# A nanobody against a DUF3892 domain-containing protein

The target is a DUF3892 domain-containing protein from Micrococcales.

Target sequence: MADAEIKNVRKNREGDITHVGVTGRWVWTVAQVVSSVEAGSNTFYVMCPRRANVIVAKTARGYKFLKTTADTTTKNNLDSLPPL

Starting nanobody, numbered sequentially along the chain: EVQLLESGGGEVQPGGSLRLSCAASGFTISDNPMSWYRQAPGKQREWVSTIFEDGDAIYAESVKGRFTISRDNAKNTLYLQMSSLRAEDTAVYYCATSLPPPSPGSPDGPAYWGQGTLVTVKP

Predicted structure:
């Protein structure tokens, strides 16, 4: 199991995060991260400024997305990261 | 079985051009981000460019305006068009991808790499 910091995100036109990673090092799709987290293969975190773990969440309709343990109703820590 | 096979490297004069190819098998290149990396002798491997599933691309500052990443989905082949080549572009070039694993992977880099193709820009 590898533990990795996410430093950068890519968003679609609707503002949804579609890719995460570290520019110049690695890029994974959200689907790849979800699959890895659910399989127990990797853990992910952000620094905002302290470590916040990345977890898989679901919308009311069942779509999976990524959030952090430090997110609030008004703050999305992944959304605040610089673009890939 | 996932395979990535680079070709098109060679010797070129400064200011010259080369097109690198990466033939992929075992997966569909248009479903994943695809990247080029390079490694000069004695140096760490460095990122060059990424093309995303929708065809949008990003580049390292050192190559922006000189290199173009592209793909041919019908041939399942990734390309890197290199122009205005300089001595510092001399390196082994690798195509690379990450795929969703059934097995443990490392997000510190792409999970799959080609064997590389050497580009030498003569002084």
């Amino acid at each position: 199991m590898a533990d990795a910091e996410i430093k950068n995100v890519r968003k679609n036109r609707e503002g949804d995060i579609t890719h995460v990673g570290v520019t110049g090092r690695w890029v994974w799709t959200v689907a790849q991260v979800v699959s890895s987290v659910e399989a127990g293969s990797n853990t992910f975190y952000v620094m905002c400024p302290r470590r916040a773990n990345v977890i898989v969440a679901k919308t009311a309709r069942g779509y999976k997305f990524l959030k952090t343990t430090a997110d609030t109703t008004t703050k999305n820590n992944l959304d605040s990261l610089p673009p890939l | 079985e996932v395979q990535l096979l680079e070709s098109g490297g060679g010797e070129v004069q400064p200011g010259g051009s080369l097109r690198l190819s990466c033939a992929a098998s075992g997966f569909t290149i248009s479903d994943n981000p695809m990247s080029w990396y390079r490694q000069a002798p004695g140096k760490q491997r460095e990122w060059v460019s990424t093309i995303f599933e929708d065809g949008d691309a990003i580049y390292a500052e050192s190559v922006k305006g000189r290199f173009t990443i592209s793909r041919d989905n019908a041939k399942n082949t990734l390309y890197l068009q290199m122009s205005s080549l300089r001595a510092e572009d001399t390196a082994v070039y690798y195509c690379a991808t990450s795929l969703p694993p059934p097995s443990p992977g490392s997000p510190d880099g792409p999970a799959y790499w080609g064997q590389g193709t050497l580009v030498t820009v003569k002084p």

Every structure and effect on binding described here is predicted by computation, not measured.

## Trial 1: S98A/L99W

With S98A/L99W in the binder's CDR3, predicted affinity decreases. In the starting design, the backbone of Ser98 hydrogen-bonds to target Gln32, which Leu99 only grazes. The variant has no reliable pose. Alanine could in principle keep a backbone bond, so the cause may be tryptophan's bulk or an altered loop shape. The starting design remains the template, the best design so far and the basis for the next trial.

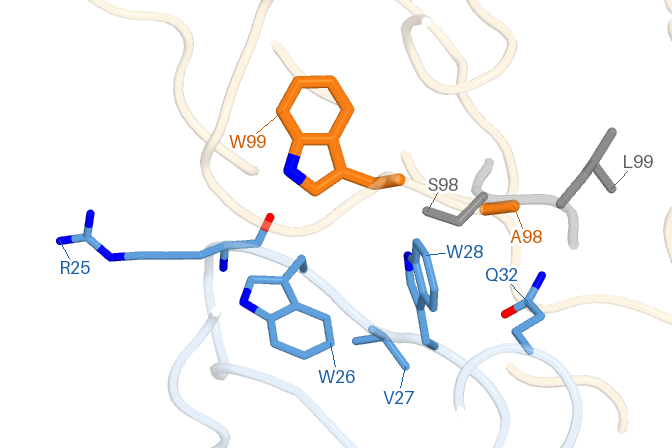
S98A/L99W with target Arg25 to Trp28 and Gln32, showing old side chains in gray, new ones in orange and target residues in blue. These views use one predicted model apiece and draw its polar contacts as dashes; only those that persist from model to model count as bonds in the text.

## Trial 2: F52Y/S98M

F52Y/S98M lowers predicted affinity. Phe52 in CDR2 lies against target Arg10 and His19, and tyrosine adds a hydroxyl to that ring, while methionine lengthens the side chain beside target Gln32. Either could crowd the interface, but the modelled complex is too uncertain to tell.

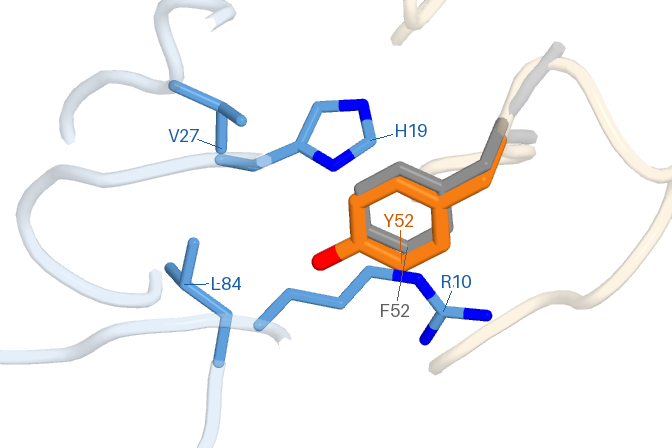
F52Y beside target Arg10, His19, Val27 and Leu84.

## Trial 3: S98D/S106F

When CDR3 takes S98D/S106F, predicted affinity increases. Binder position 98 trades its backbone bond to target Gln32 for a hydrogen bond and packing with Trp28. Where Ser106 hardly reaches that tryptophan, Phe106 spreads over a largely nonpolar patch formed by target Ala2, Ala4, Trp26, Trp28, Asn42 and Phe44.

Nearby, binder Asp108 gains a salt bridge to target Arg25, while binder Pro107 loses its backbone hydrogen bond to target Trp26. Either substitution could account for the net gain, and both enter the template.

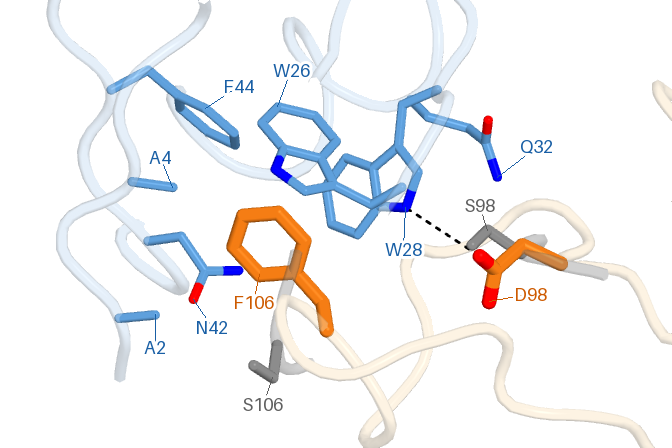
S98D/S106F among target Ala2, Ala4, Trp26, Trp28, Gln32, Asn42 and Phe44.

## Trial 4: D54G/F106M

D54G/F106M brings a large decrease in predicted affinity. Glycine removes the CDR2 carboxylate that pairs with target Arg10 and loosens the backbone. Methionine replaces the ring on the nonpolar patch with a flexible chain. Added mobility in both loops may be costly, although no dependable structure emerges to show it.

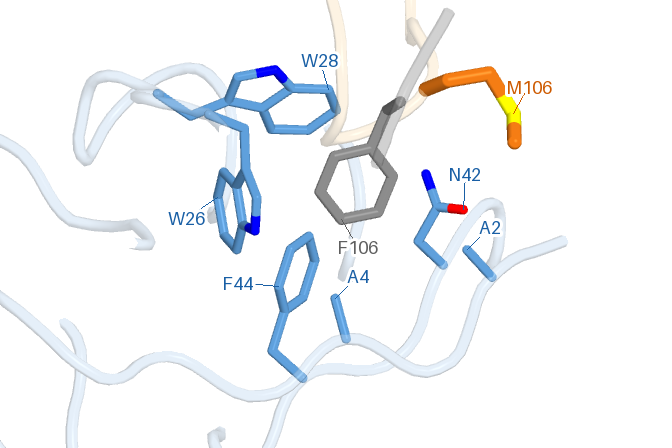
F106M with target Ala2, Ala4, Trp26, Trp28, Asn42 and Phe44.

## Trial 5: F52P/P102I

With F52P/P102I, predicted affinity decreases sharply. In the template, Phe52 contacts target Arg10, His19 and Leu84, and Pro102 in CDR3 rests on target Trp28. The substitutions remove an aromatic face and change the backbone restraints of both loops. Any of these effects might explain why the binder cannot be placed with confidence.

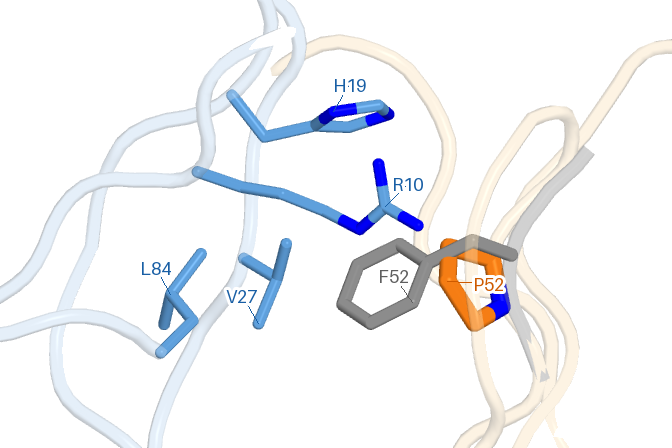
F52P, laid onto the template's pose, with target Arg10, His19, Val27 and Leu84.

## Trial 6: F106I/P107W

The CDR3 pair F106I/P107W decreases predicted affinity. Ile106 keeps much of the nonpolar patch and adds a backbone hydrogen bond to target Asn42, but no longer reaches Ala2 or Phe44. Trp107, for all its size, touches only target Ala2, as the proline does. Binder Asp108 also loses its salt bridge to target Arg25, which may contribute to the decline.

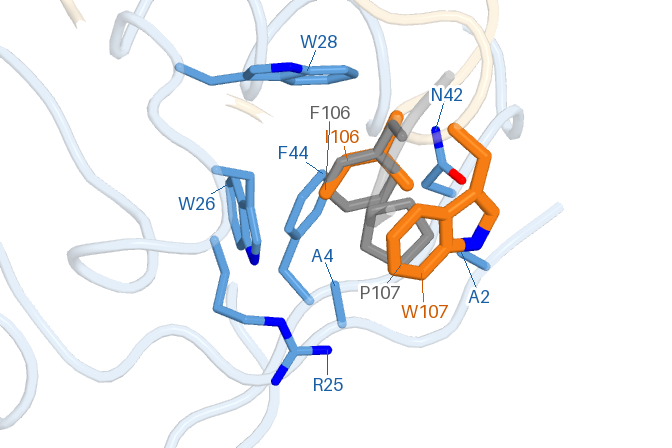
F106I/P107W with target Ala2, Ala4, Arg25, Trp26, Trp28, Asn42 and Phe44.

## Trial 7: D98G

D98G alone causes a steep decrease in predicted affinity. The template's Asp98 both hydrogen-bonds to target Trp28 and lies against it, whereas the glycine variant has no well-defined binding mode. The loss may reflect those contacts, or the extra freedom that glycine gives the base of a long CDR3.

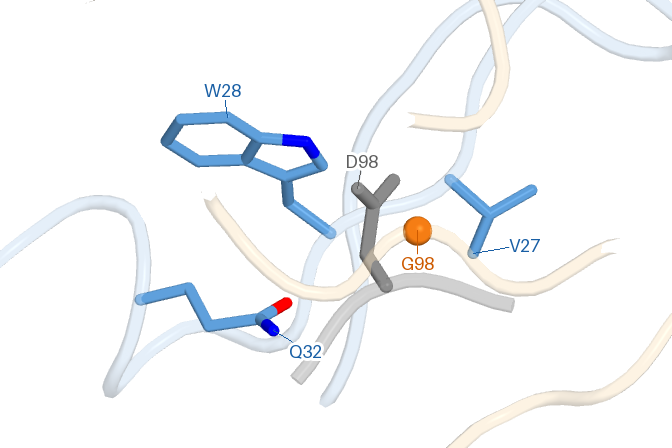
D98G near target Val27, Trp28 and Gln32.

## Trial 8: F52H/I58V

After F52H/I58V in CDR2, predicted affinity decreases greatly. Both original residues touch target Leu84, and Phe52 also covers target Arg10 and His19. Histidine is smaller and more polar than phenylalanine, and valine is a carbon shorter than isoleucine. Thinner nonpolar packing is a plausible cause, though the variant's position is unresolved.

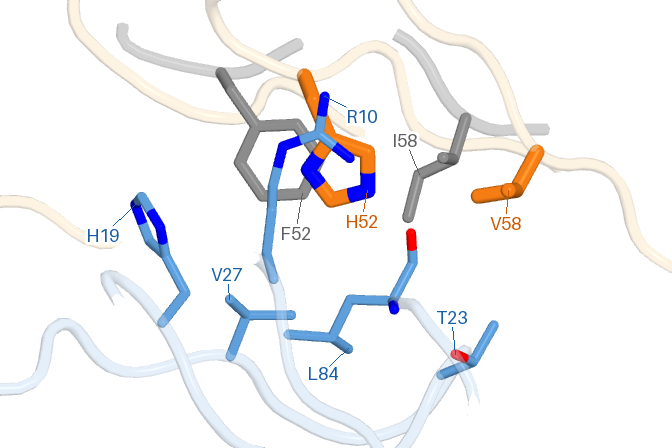
F52H/I58V with target Arg10, His19, Thr23, Val27 and Leu84.

## Trial 9: D108Y

D108Y reduces predicted affinity. Asp108 in CDR3 forms a salt bridge with target Arg25, whereas tyrosine makes only glancing contact. An aromatic ring can stack on arginine, but here it seems to offer little in exchange for the lost charge pair.

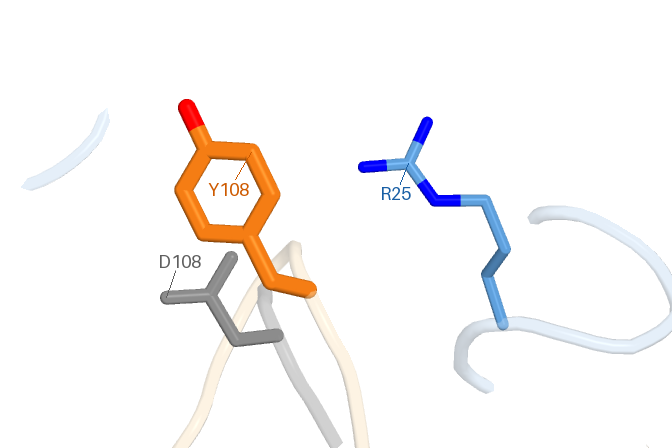
D108Y beside target Arg25.

## Trial 10: F106Y/P107R

For F106Y/P107R, the decrease in predicted affinity is large. The template sets Phe106 on the nonpolar patch and Pro107 against target Ala2. The variant introduces a hydroxyl and a positive charge, both costly to bury, and gives up proline's rigidity. Without a trustworthy pose, these remain possible explanations only.

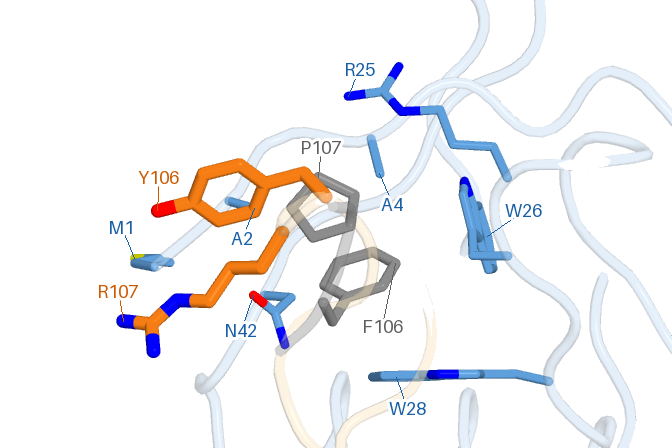
F106Y/P107R, laid onto the template's pose, with target residues including Ala2, Arg25, Trp26 and Trp28.

## Trial 11: I58Y

On its own, I58Y decreases predicted affinity sharply. Ile58 in CDR2 makes an aliphatic contact with target Leu84, and the tyrosine variant yields no convincing complex. The site probably suits a compact, branched side chain better than a long ring with a polar tip.

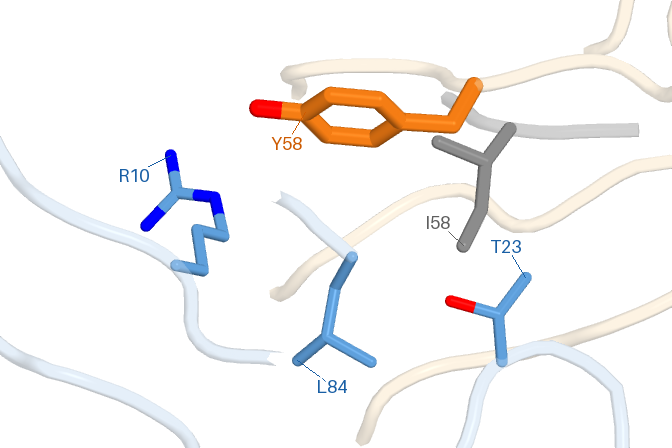
I58Y near target Arg10, Thr23 and Leu84.

## Trial 12: P33N/F52N

With P33N/F52N, predicted affinity falls steeply. Pro33 in CDR1 only brushes target His19, so it has little contact to lose, whereas Phe52 engages target Arg10, His19 and Leu84. A small amide is unlikely to replace that ring, but the pose is uncertain and neither substitution is tested alone.

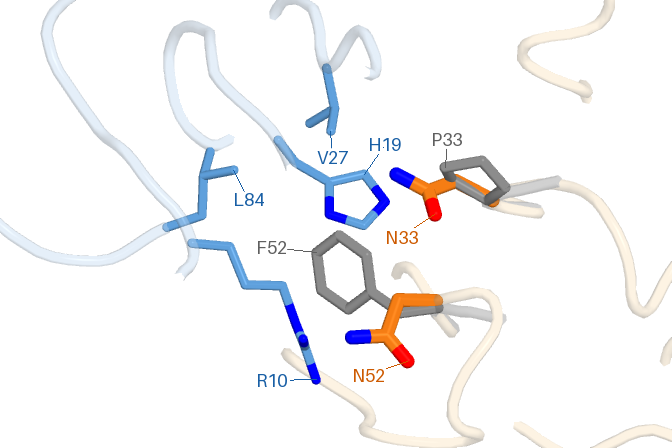
P33N/F52N, laid onto the template's pose, with target Arg10, His19, Val27 and Leu84.

## Trial 13: I58L/L99V

I58L/L99V leads to a decrease in predicted affinity. Binder Leu58 still meets target Leu84, and Val99 skims target Gln32 much as Leu99 does. Binder Asp98 even gains a backbone hydrogen bond to that glutamine. The contacts do not explain this result.

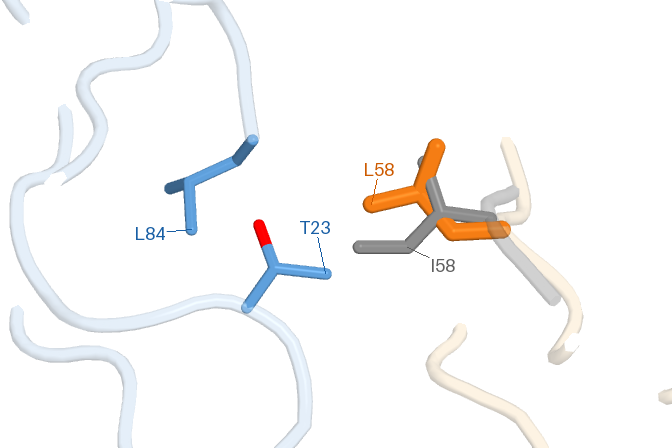
I58L beside target Thr23 and Leu84.

## Trial 14: D54N

D54N leaves predicted affinity essentially unchanged. The salt bridge from this CDR2 position to target Arg10 becomes a hydrogen bond. A neutral partner of similar shape appears sufficient, perhaps because binder Asp56 offers the arginine another carboxylate. The template keeps Asp54.

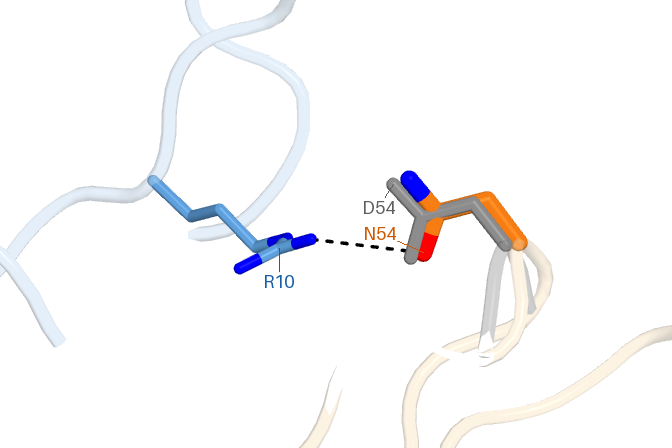
D54N beside target Arg10.

## Trial 15: P33V/G105S

With P33V/G105S, predicted affinity increases. In place of proline's marginal contact with target His19, Val33 in CDR1 settles against target Val27, a good match of small nonpolar groups. Neither glycine nor serine at CDR3 position 105 holds a steady contact, and binder Asp98 loses its hydrogen bond to target Trp28. The valine packing is the visible gain, but serine could also help by restraining the loop. Both substitutions join the template.

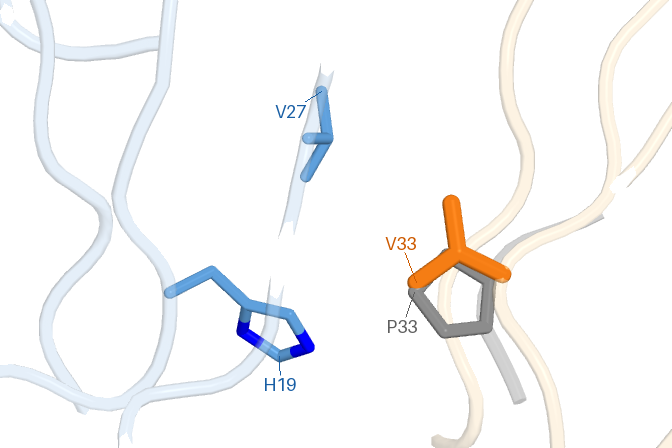
P33V with target His19 and Val27.

## Trial 16: D54Y/P107F

D54Y/P107F produces a large decrease in predicted affinity. Tyrosine replaces a compact CDR2 partner of target Arg10, and phenylalanine replaces the CDR3 proline that now lies on target Ala2 and Trp26. No reliable arrangement is found for the variant. Since D54N is tolerated, added bulk or altered loop geometry is a likelier cause than lost charge alone.

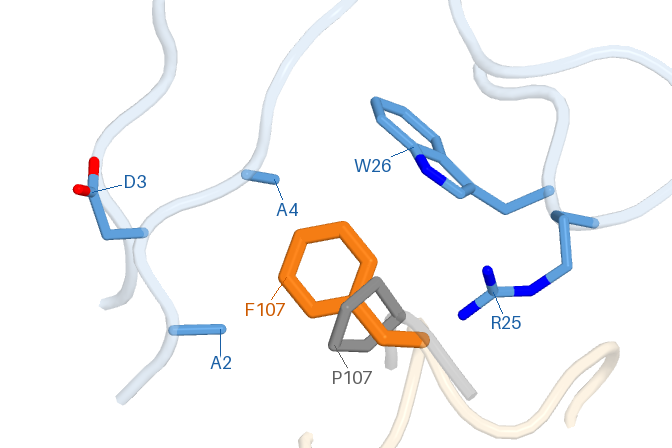
P107F with target Ala2, Asp3, Ala4, Arg25 and Trp26.

## Trial 17: F106S

F106S, a return to the starting residue, increases predicted affinity. Serine gives up phenylalanine's broad coverage of the nonpolar patch and only grazes target Ala2, Trp28 and Asn42. The neighbouring binder residue, Pro107, takes over, gaining contact with target Trp28 and Phe44.

The two positions appear to compete for one surface, and in this template proline may be the better occupant. This suggests that S98D provides the benefit in trial 3, although the intervening substitutions leave that unproven. Ser106 is carried forward.

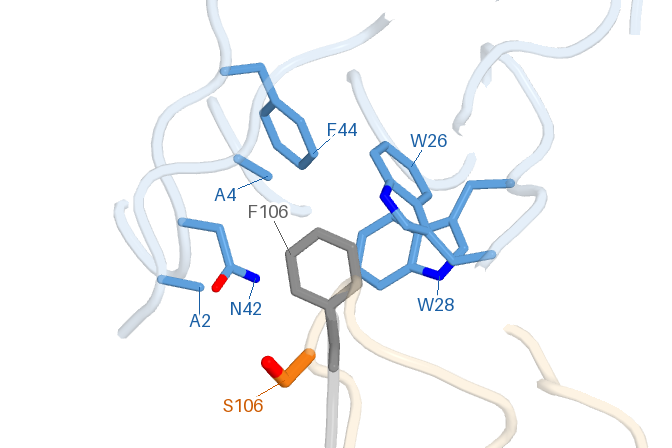
F106S with target Ala2, Ala4, Trp26, Trp28, Asn42 and Phe44.

## The resulting design: P33V/S98D/G105S

The design from trial 17 is the best overall. It differs from the start by P33V/S98D/G105S, its predicted affinity is far higher, and its interface is modelled with confidence.

Final sequence: EVQLLESGGGEVQPGGSLRLSCAASGFTISDNVMSWYRQAPGKQREWVSTIFEDGDAIYAESVKGRFTISRDNAKNTLYLQMSSLRAEDTAVYYCATDLPPPSPSSPDGPAYWGQGTLVTVKP

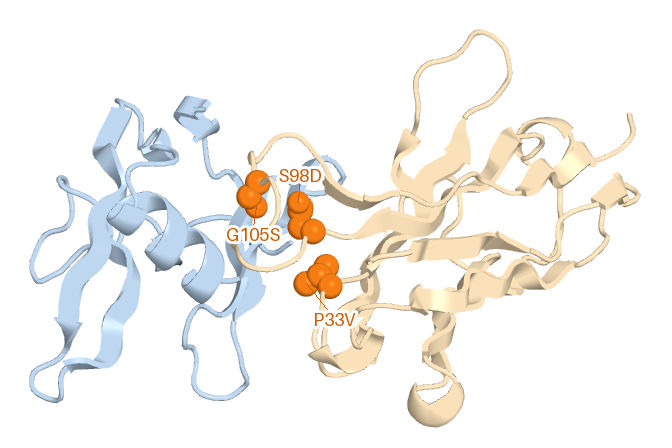
The whole final complex, with the target in pale blue, the binder in pale orange and the side chains that differ from the start as orange spheres.

## What this target wants from a binder

The predictions favor a CDR3 that lays Pro107 on the target's patch of Ala2, Ala4, Trp26, Trp28, Asn42 and Phe44, with a backbone hydrogen bond to Trp26. A small serine at binder position 106 seems to leave room for it. Further backbone hydrogen bonds link binder Leu99 to target Gln32 and binder Ser105 to target Asn42. Aspartate is preferred to glycine at binder position 98 and to tyrosine at 108, though neither aspartate is a prominent contact in the final complex.

In CDR2, they favor phenylalanine at 52 against target Arg10 and His19, surrounded by polar partners: Glu53 for the histidine, and Asp54 and Asp56 for the arginine. Asparagine serves about equally well at 54. Compact aliphatic residues suit binder positions 58 and 33, with isoleucine on target Leu84 and valine on target Val27, while framework Trp47 covers target Thr23 and Gly24.

The clearest things to avoid in the binder are glycine at 98 and tyrosine at 58 or 108, each of which lowers predicted affinity alone. Every variant that replaces Phe52 or Pro107 also fares worse, though always alongside a second substitution, so the predictions favor keeping both.